The target was a phage tail terminator protein from Alteromonadales, with the sequence: MNYLALGELLISRLTDITEFIDVLSGEQLSKVTEENLSTPAAHVVYLGDAIDKTAQGGVISKIKQRWMVVIAVQTFDSRDAQQEAGELMGKVFEQLQGWKPAPEFTNLHRESAGTPPLYKNGYGYFPLLFTTHMTIKGKRT

The starting binder was a nanobody, numbered here sequentially rather than by an antibody scheme: QVQLVETGGGLVQPGGSLRLSCTASGFTFSRRVMTWYRQAPGKQRELVAVIYYSGSYTNYTDSVRGRFTISRDNTKNMVYLQMNSLKPEDTAVYYCNVYQSSSWGQGTQVTVSS

Predicted complex (target, then binder):
């Protein structure tokens, strides 16, 4: 099992949004601050998990995963950047809100990102937070 | 725009093997999770196998696990399904697709009979 396999499902799903020049992993986002970014782009970032419940002596756990989609746009004309980001956010919501990625995951739920948009080096970054649940089964033997 | 062309089907005896190929165009293949589906006469189309775009994860429906192998070549925009130990119940039209997409190719017929 690849515990972070949802990242590939998210990238594949968001690639349906043709307005994005690229859809990238979170590793690539950390490198972008030092290179020109082709925009608009989406970055898929794993933010960790929480353990909701355990059962059968800890063999079974229900886990909530947190995934962020960061929309990046150019900010040279701030009016256009905010309008462009807003339209892309709407398309991301259509693709991801309530989406069932695969049988092992529950439908994605949107949650408040907890951070405002970030503007840096001529780009605006608009974070969207999604969560899903899964069940993990250990091997006792 | 999206085009999916399945080939490699045919008539084969039980216990035989076939290799299906899917050529994809009109989308960014190297970023997409790809699947094989099949549809037997009078039945709903069912998922057979899935492969993630890095090749790091594959999964199969239970009835084909251990007999079928999905693979891909991102440099050629191709997905493959190696089908071994074929059974009459594997008789169907086989389709490749992007996972959870509604765009379908023509499919390729696989017939397993003596």
């Amino acid at each position: 099992m690849n515990y972070l396999a949802l990242g590939e499902l998210l990238i594949s799903r968001l690639t349906d949004i043709t307005e994005f020049i690229d859809v990238l992993s979170g590793e690539q986002l950390s490198k972008v601050t030092e290179e020109n970014l082709s925009t608009p782009a989406a970055h898929v970032v794993y933010l960790g998990d929480a353990i909701d419940k355990t059962a059968q002596g800890g063999v079974i756990s229900k886990i909530k995963q947190r995934w962020m989609v960061v929309i990046a746009v150019q900010t040279f004309d701030s009016r256009d950047a905010q309008q462009e980001a807003g339209e892309l956010m709407g398309k991301v919501f259509e693709q991801l809100q309530g989406w069932k990625p695969a049988p092992e995951f529950t439908n994605l739920h949107r949650e408040s990102a907890g951070t405002p948009p970030l503007y840096k080096n001529g780009y605006g970054y608009f974070p969207l937070l999604f969560t899903t649940h899964m069940t993990i089964k250990g091997k006792r033997t | 725009q999206v085009q999916l062309v399945e080939t490699g089907g045919g008539l084969v005896q039980p216990g035989g093997s076939l290799r299906l190929s899917c050529t994809a165009s009109g989308f960014t293949f190297s970023r997409r999770v790809m699947t094989w589906y099949r549809q037997a006469p009078g039945k709903q189309r069912e998922l057979v196998a899935v492969i993630y775009y890095s090749g790091s994860y594959t999964n199969y429906t239970d009835s084909v696990r251990g007999r079928f192998t999905i693979s891909r070549d991102n440099t050629k925009n191709m997905v493959y399904l190696q089908m071994n130990s074929l059974k009459p119940e594997d008789t169907a039209v086989y389709y490749c697709n992007v996972y959870q997409s509604s765009s379908w190719g023509q499919g390729t017929q696989v017939t397993v009979s003596s």

All structures and changes in binding were predicted by computation, and none was checked by measurement.

The first variant, R31Q+R32M in the binder's CDR1, was predicted to bind far more weakly than the starting design. R31 had lain against target I11, formed a salt bridge with D22 and hydrogen-bonded to the V23 backbone. R32 had paired with target D16, rested on S12 and T15, and hydrogen-bonded to both the side chain and backbone of S12. The variant could not be placed reliably, plausibly because neutral residues cannot form either salt bridge, though the two swaps could not be judged separately.

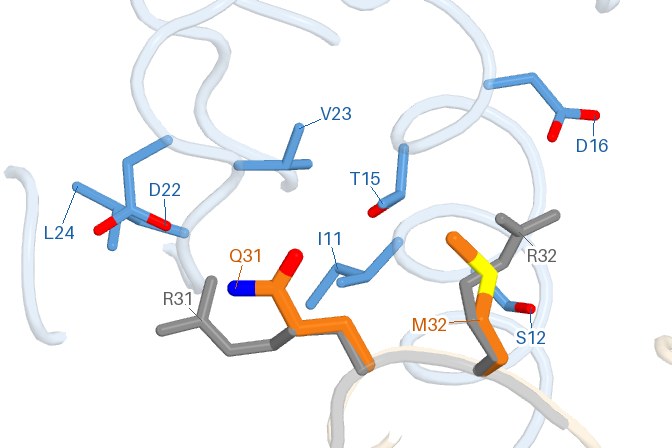
R31Q+R32M is laid onto the earlier pose near target I11, S12, D16 and D22, with old side chains gray, new ones orange and target residues blue. In every panel, a dashed line is a polar contact in that particular model; a bond that most other predictions lack is treated as absent in the text.

With R32K+Y53D, computed binding went down sharply, and no dependable pose emerged. Lysine kept the charge facing target D16 but lacked arginine's broad hydrogen-bonding group. In CDR2, Y53 had leaned on target E8 and I11 while its backbone bonded to E8, so aspartate would have put a negative charge beside an acidic residue. Either swap may have been responsible.

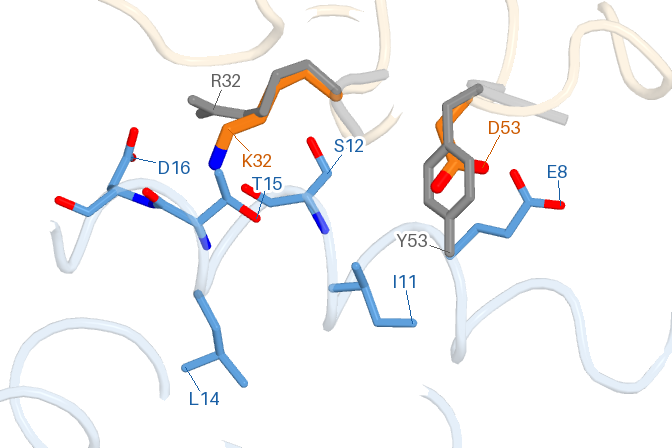
R32K+Y53D is overlaid on the earlier pose beside target E8, I11, S12 and D16.

R31T+V33E came out far behind the starting design in the prediction, with an uncertain binding mode. Threonine was probably too short to reach target D22. Binder V33 had fitted against target L9 and S12, with a backbone hydrogen bond to S12, and glutamate may have forced a charge into that partly nonpolar site.

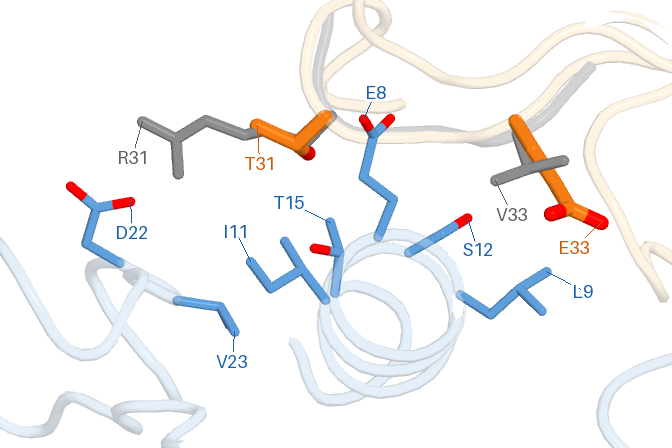
R31T+V33E is superimposed on the earlier pose with target L9, I11, S12 and D22.

R31H left predicted binding essentially unchanged, and the starting design remained the running best. Histidine still touched target I11 but gave up the bonds to D22 and V23, while binder S56 lost its hydrogen bond to target E8. The D22 salt bridge therefore appeared dispensable, at least with histidine in this position.

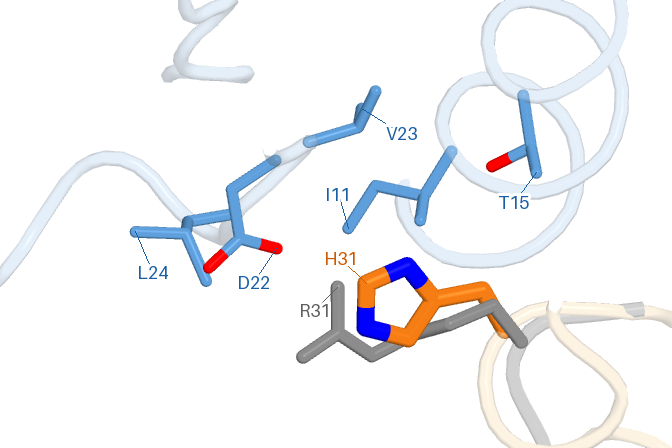
R31H is shown with target I11, T15, D22 and V23.

The same swap one position along, R32H, was predicted to impair binding severely. No trustworthy pose was obtained, but a shorter, mostly neutral histidine would struggle to engage target S12 and D16 together. Of the two arginines, R32 seemed the harder to replace.

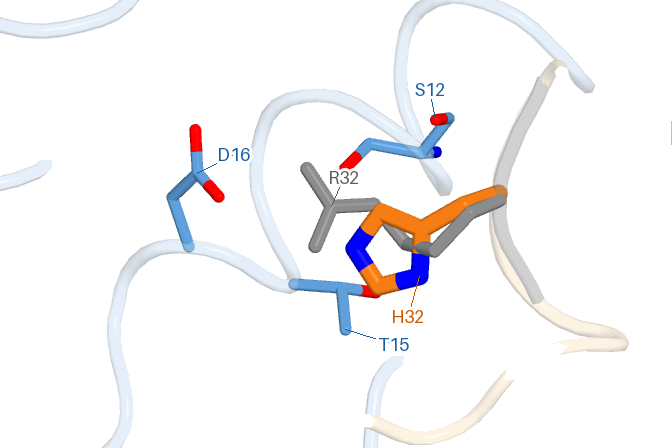
R32H is laid onto the earlier pose beside target S12, T15 and D16.

Predicted affinity was much lower for R31F, whose position on the target was left in doubt. Loss of the bonds to target D22 and V23 was an insufficient explanation, since histidine had lost them harmlessly. The larger, wholly nonpolar phenyl ring perhaps fitted poorly beside these polar groups.

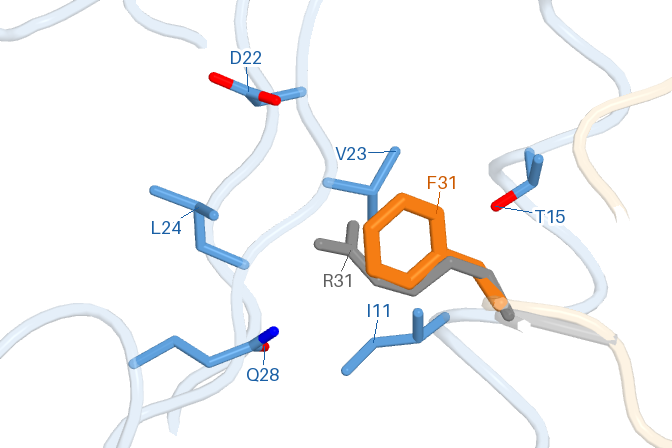
R31F is shown among target I11, D22, V23 and L24.

Y52H, in CDR2, came out about level with the running best in the prediction and was not kept. Like tyrosine, histidine lay against A5, E8 and L9 on the target helix, although the bond from binder S56 to target E8 disappeared. A smaller ring could apparently cover this patch adequately.

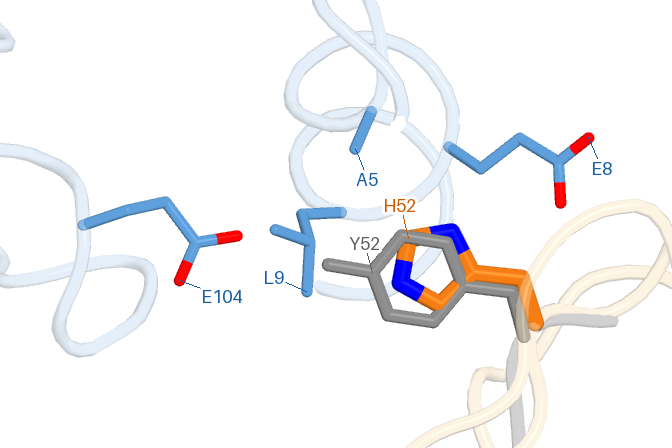
Y52H is shown against target A5, E8 and L9.

S54K greatly reduced predicted binding. Binder S54 had hydrogen-bonded to target E8 through both its backbone and its hydroxyl, whereas the lysine variant found no convincing pose. Although lysine complements glutamate in charge, its long side chain may have been unable to fit where serine approached so closely.

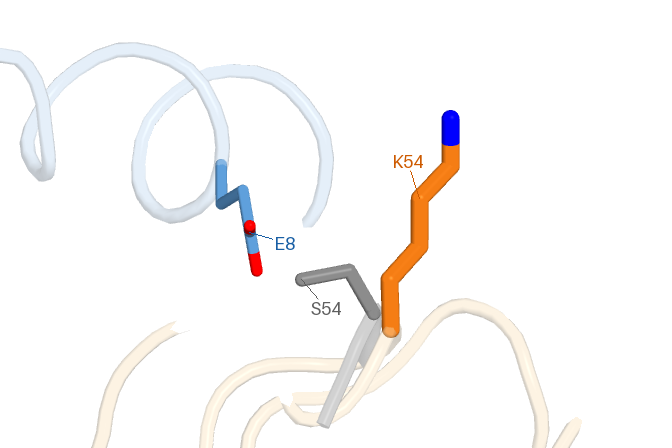
S54K is shown next to target E8.

Y53R+S54D also lowered computed binding, though less steeply, and its placement was unreliable. Arginine replaced the ring that had covered target E8 and I11, and aspartate replaced a hydroxyl donor to E8. Repulsion between binder D54 and target E8 was a plausible cost, but neither swap was tested alone.

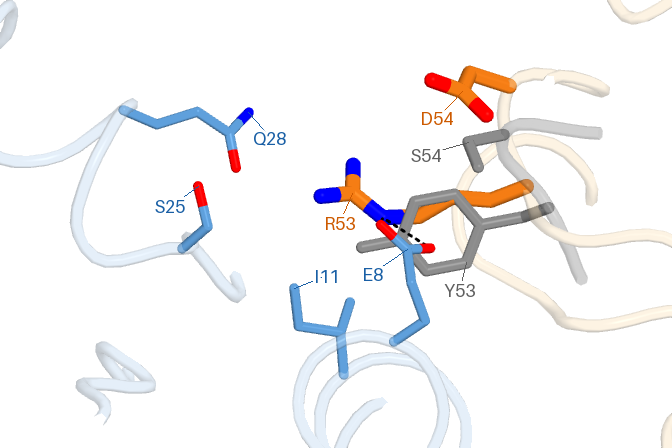
Y53R+S54D is shown with target E8, I11, S25 and Q28.

In CDR3, Y99I fell far behind the running best in the prediction. Tyrosine had touched target L9 and hydrogen-bonded to the backbone of P101, linking the helix to a loop. The new contacts could not be established, but isoleucine has neither the reach nor the hydroxyl that this bridging probably required.

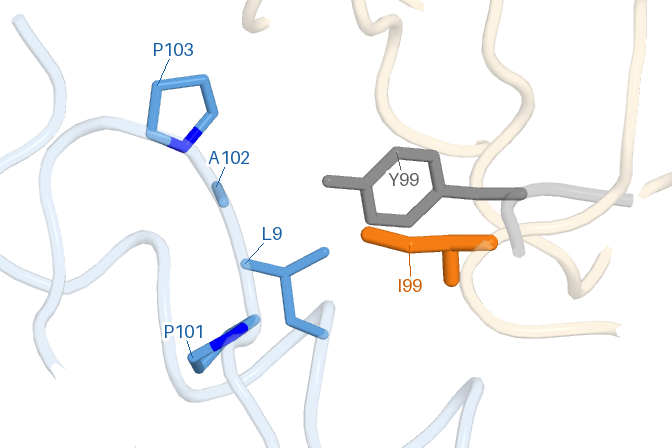
Y99I is shown near target L9, P101 and P103.

V33Y was predicted to impair binding strongly and yielded no well-defined complex. Valine had sat close against target L9 and S12. A bulky ring there would probably crowd the helix and disturb the backbone hydrogen bond to S12.

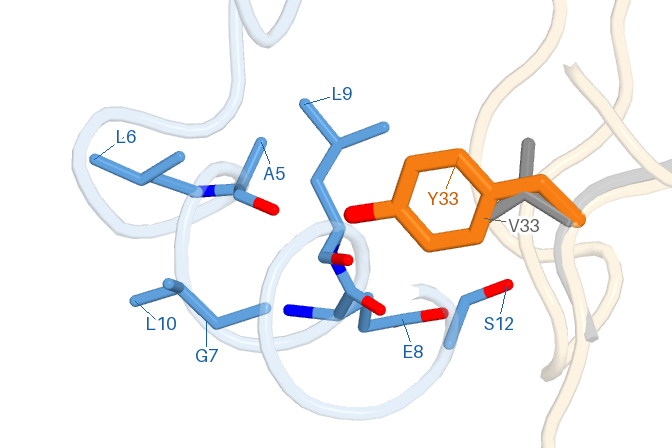
V33Y is overlaid on the earlier pose with target A5, E8, L9 and S12.

For V33T, predicted affinity was again far lower, with no secure pose. Threonine is nearly the same shape as valine, so bulk was an unlikely cause. Exchanging a methyl for a hydroxyl beside target L9 may have buried a polar group without a partner, suggesting that the site selected for nonpolar character as well as size.

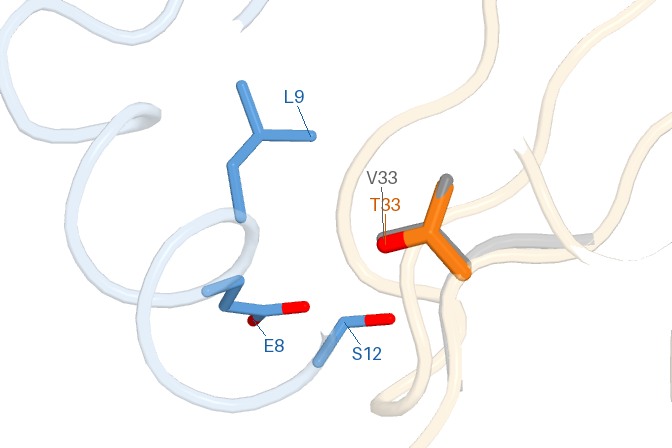
V33T is shown beside target E8, L9 and S12.

Y52F was predicted to improve binding and replaced the starting design as the running best. Phenylalanine met the same target residues, A5, E8 and L9, so the contacts did not explain the gain. Since tyrosine and histidine had fared alike, one reading was that this patch preferred a ring without polar atoms.

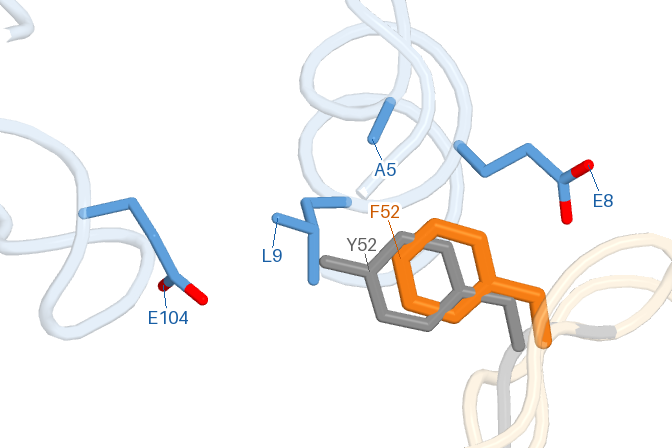
Y52F is shown against target A5, E8 and L9.

Added to Y52F, R31K+Y53L raised computed binding substantially and was carried forward. K31 kept the contact with target I11 and the salt bridge to D22, reached T15, and restored the hydrogen bond to the V23 backbone, which the Y52F model had lacked. L53 preserved tyrosine's contacts with target E8 and I11, including the backbone bond. Binder S54 lost its hydrogen bonds to E8, suggesting that they were not essential. Lysine and leucine may have fitted better around I11, but the gain could be assigned only to the pair.

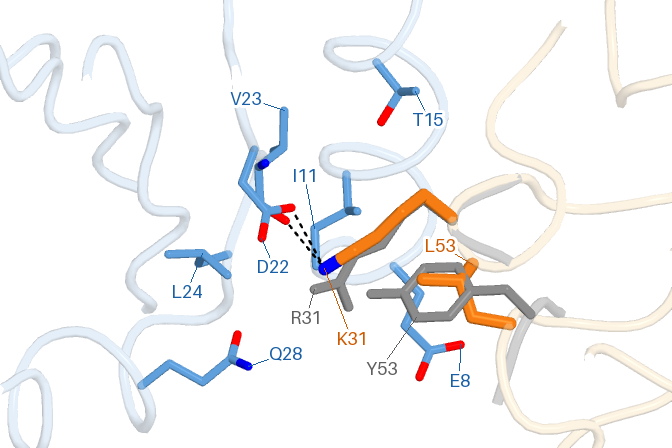
R31K+Y53L is shown with target E8, I11, T15, D22 and V23.

Against this new running best, R32L+Y99T greatly reduced predicted binding and gave no credible pose. Leucine could not reproduce the polar bonds from R32 to target S12 and D16, and threonine was probably too short to span target L9 and P101. The result agreed with the earlier single swaps at both positions, without revealing which mattered more here.

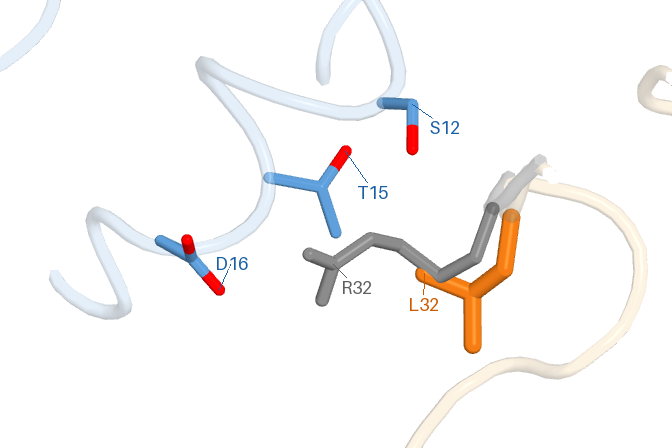
R32L is superimposed on the earlier pose beside target S12, T15 and D16.

Y57Q, in CDR2, came out ahead in the prediction and became the running best. Tyrosine had rested on target M1, whereas glutamine only grazed M1, N2 and A5. These contacts offered no clear reason for the gain, although a flexible polar side chain may suit the edge of the interface better than a large ring.

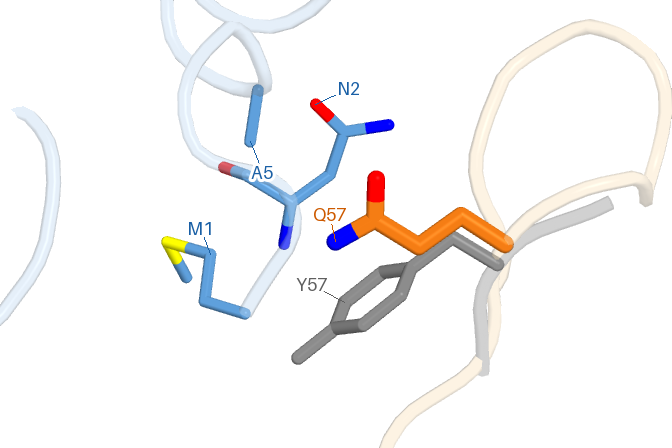
Y57Q is shown near target M1, N2 and A5.

With R32H+L53R, computed binding dropped far below that of the running best, and the complex could not be modelled with confidence. Histidine again removed the arginine serving target S12 and D16, while arginine put a charge where leucine had met target E8 and I11. R32H alone had been very damaging, so little could be inferred about L53R.

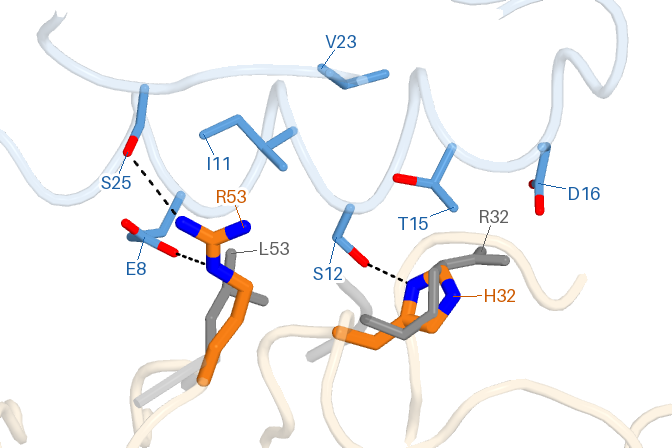
R32H+L53R is shown with target E8, I11, S12 and D16.

The best design overall carried R31K+Y52F+Y53L+Y57Q. It had a confidently modelled interface and was predicted to bind far better than the starting nanobody.

Its sequence was: QVQLVETGGGLVQPGGSLRLSCTASGFTFSKRVMTWYRQAPGKQRELVAVIFLSGSQTNYTDSVRGRFTISRDNTKNMVYLQMNSLKPEDTAVYYCNVYQSSSWGQGTQVTVSS

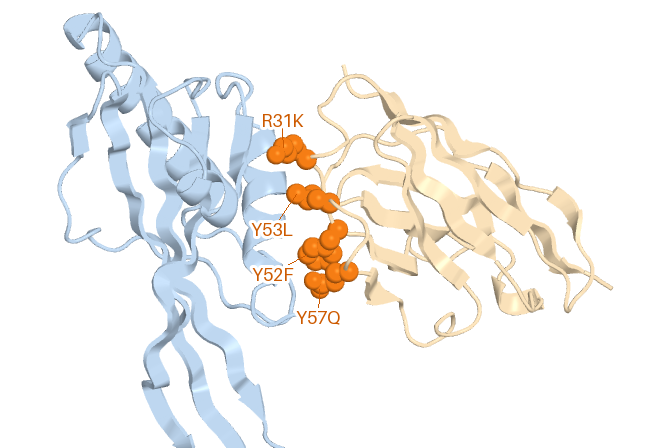
The whole final complex is shown with the target pale blue, the binder pale orange and the side chains that differ from the start as orange spheres.

Taken together, the predictions favored a binder that covered the target helix around A5, L9 and I11 with nonpolar side chains and met target D16 and D22 with positive charges. In CDR1, they favored arginine at 32 for its bonds to target S12 and D16, and a small, nonpolar valine at 33. Position 31 tolerated histidine, but the best result came from lysine there together with leucine at 53. Elsewhere in CDR2, they favored phenylalanine at 52 and glutamine at the peripheral position 57. In CDR3, Y99 linked target L9 to P101, while Q100, which was never varied, hydrogen-bonded to the target loop from W99 to P101. The changes to avoid, on these predictions, were replacing binder R32, shortening Y99, adding bulk or polarity at 33, placing phenylalanine at 31, and introducing lysine, or possibly any charge, at 54.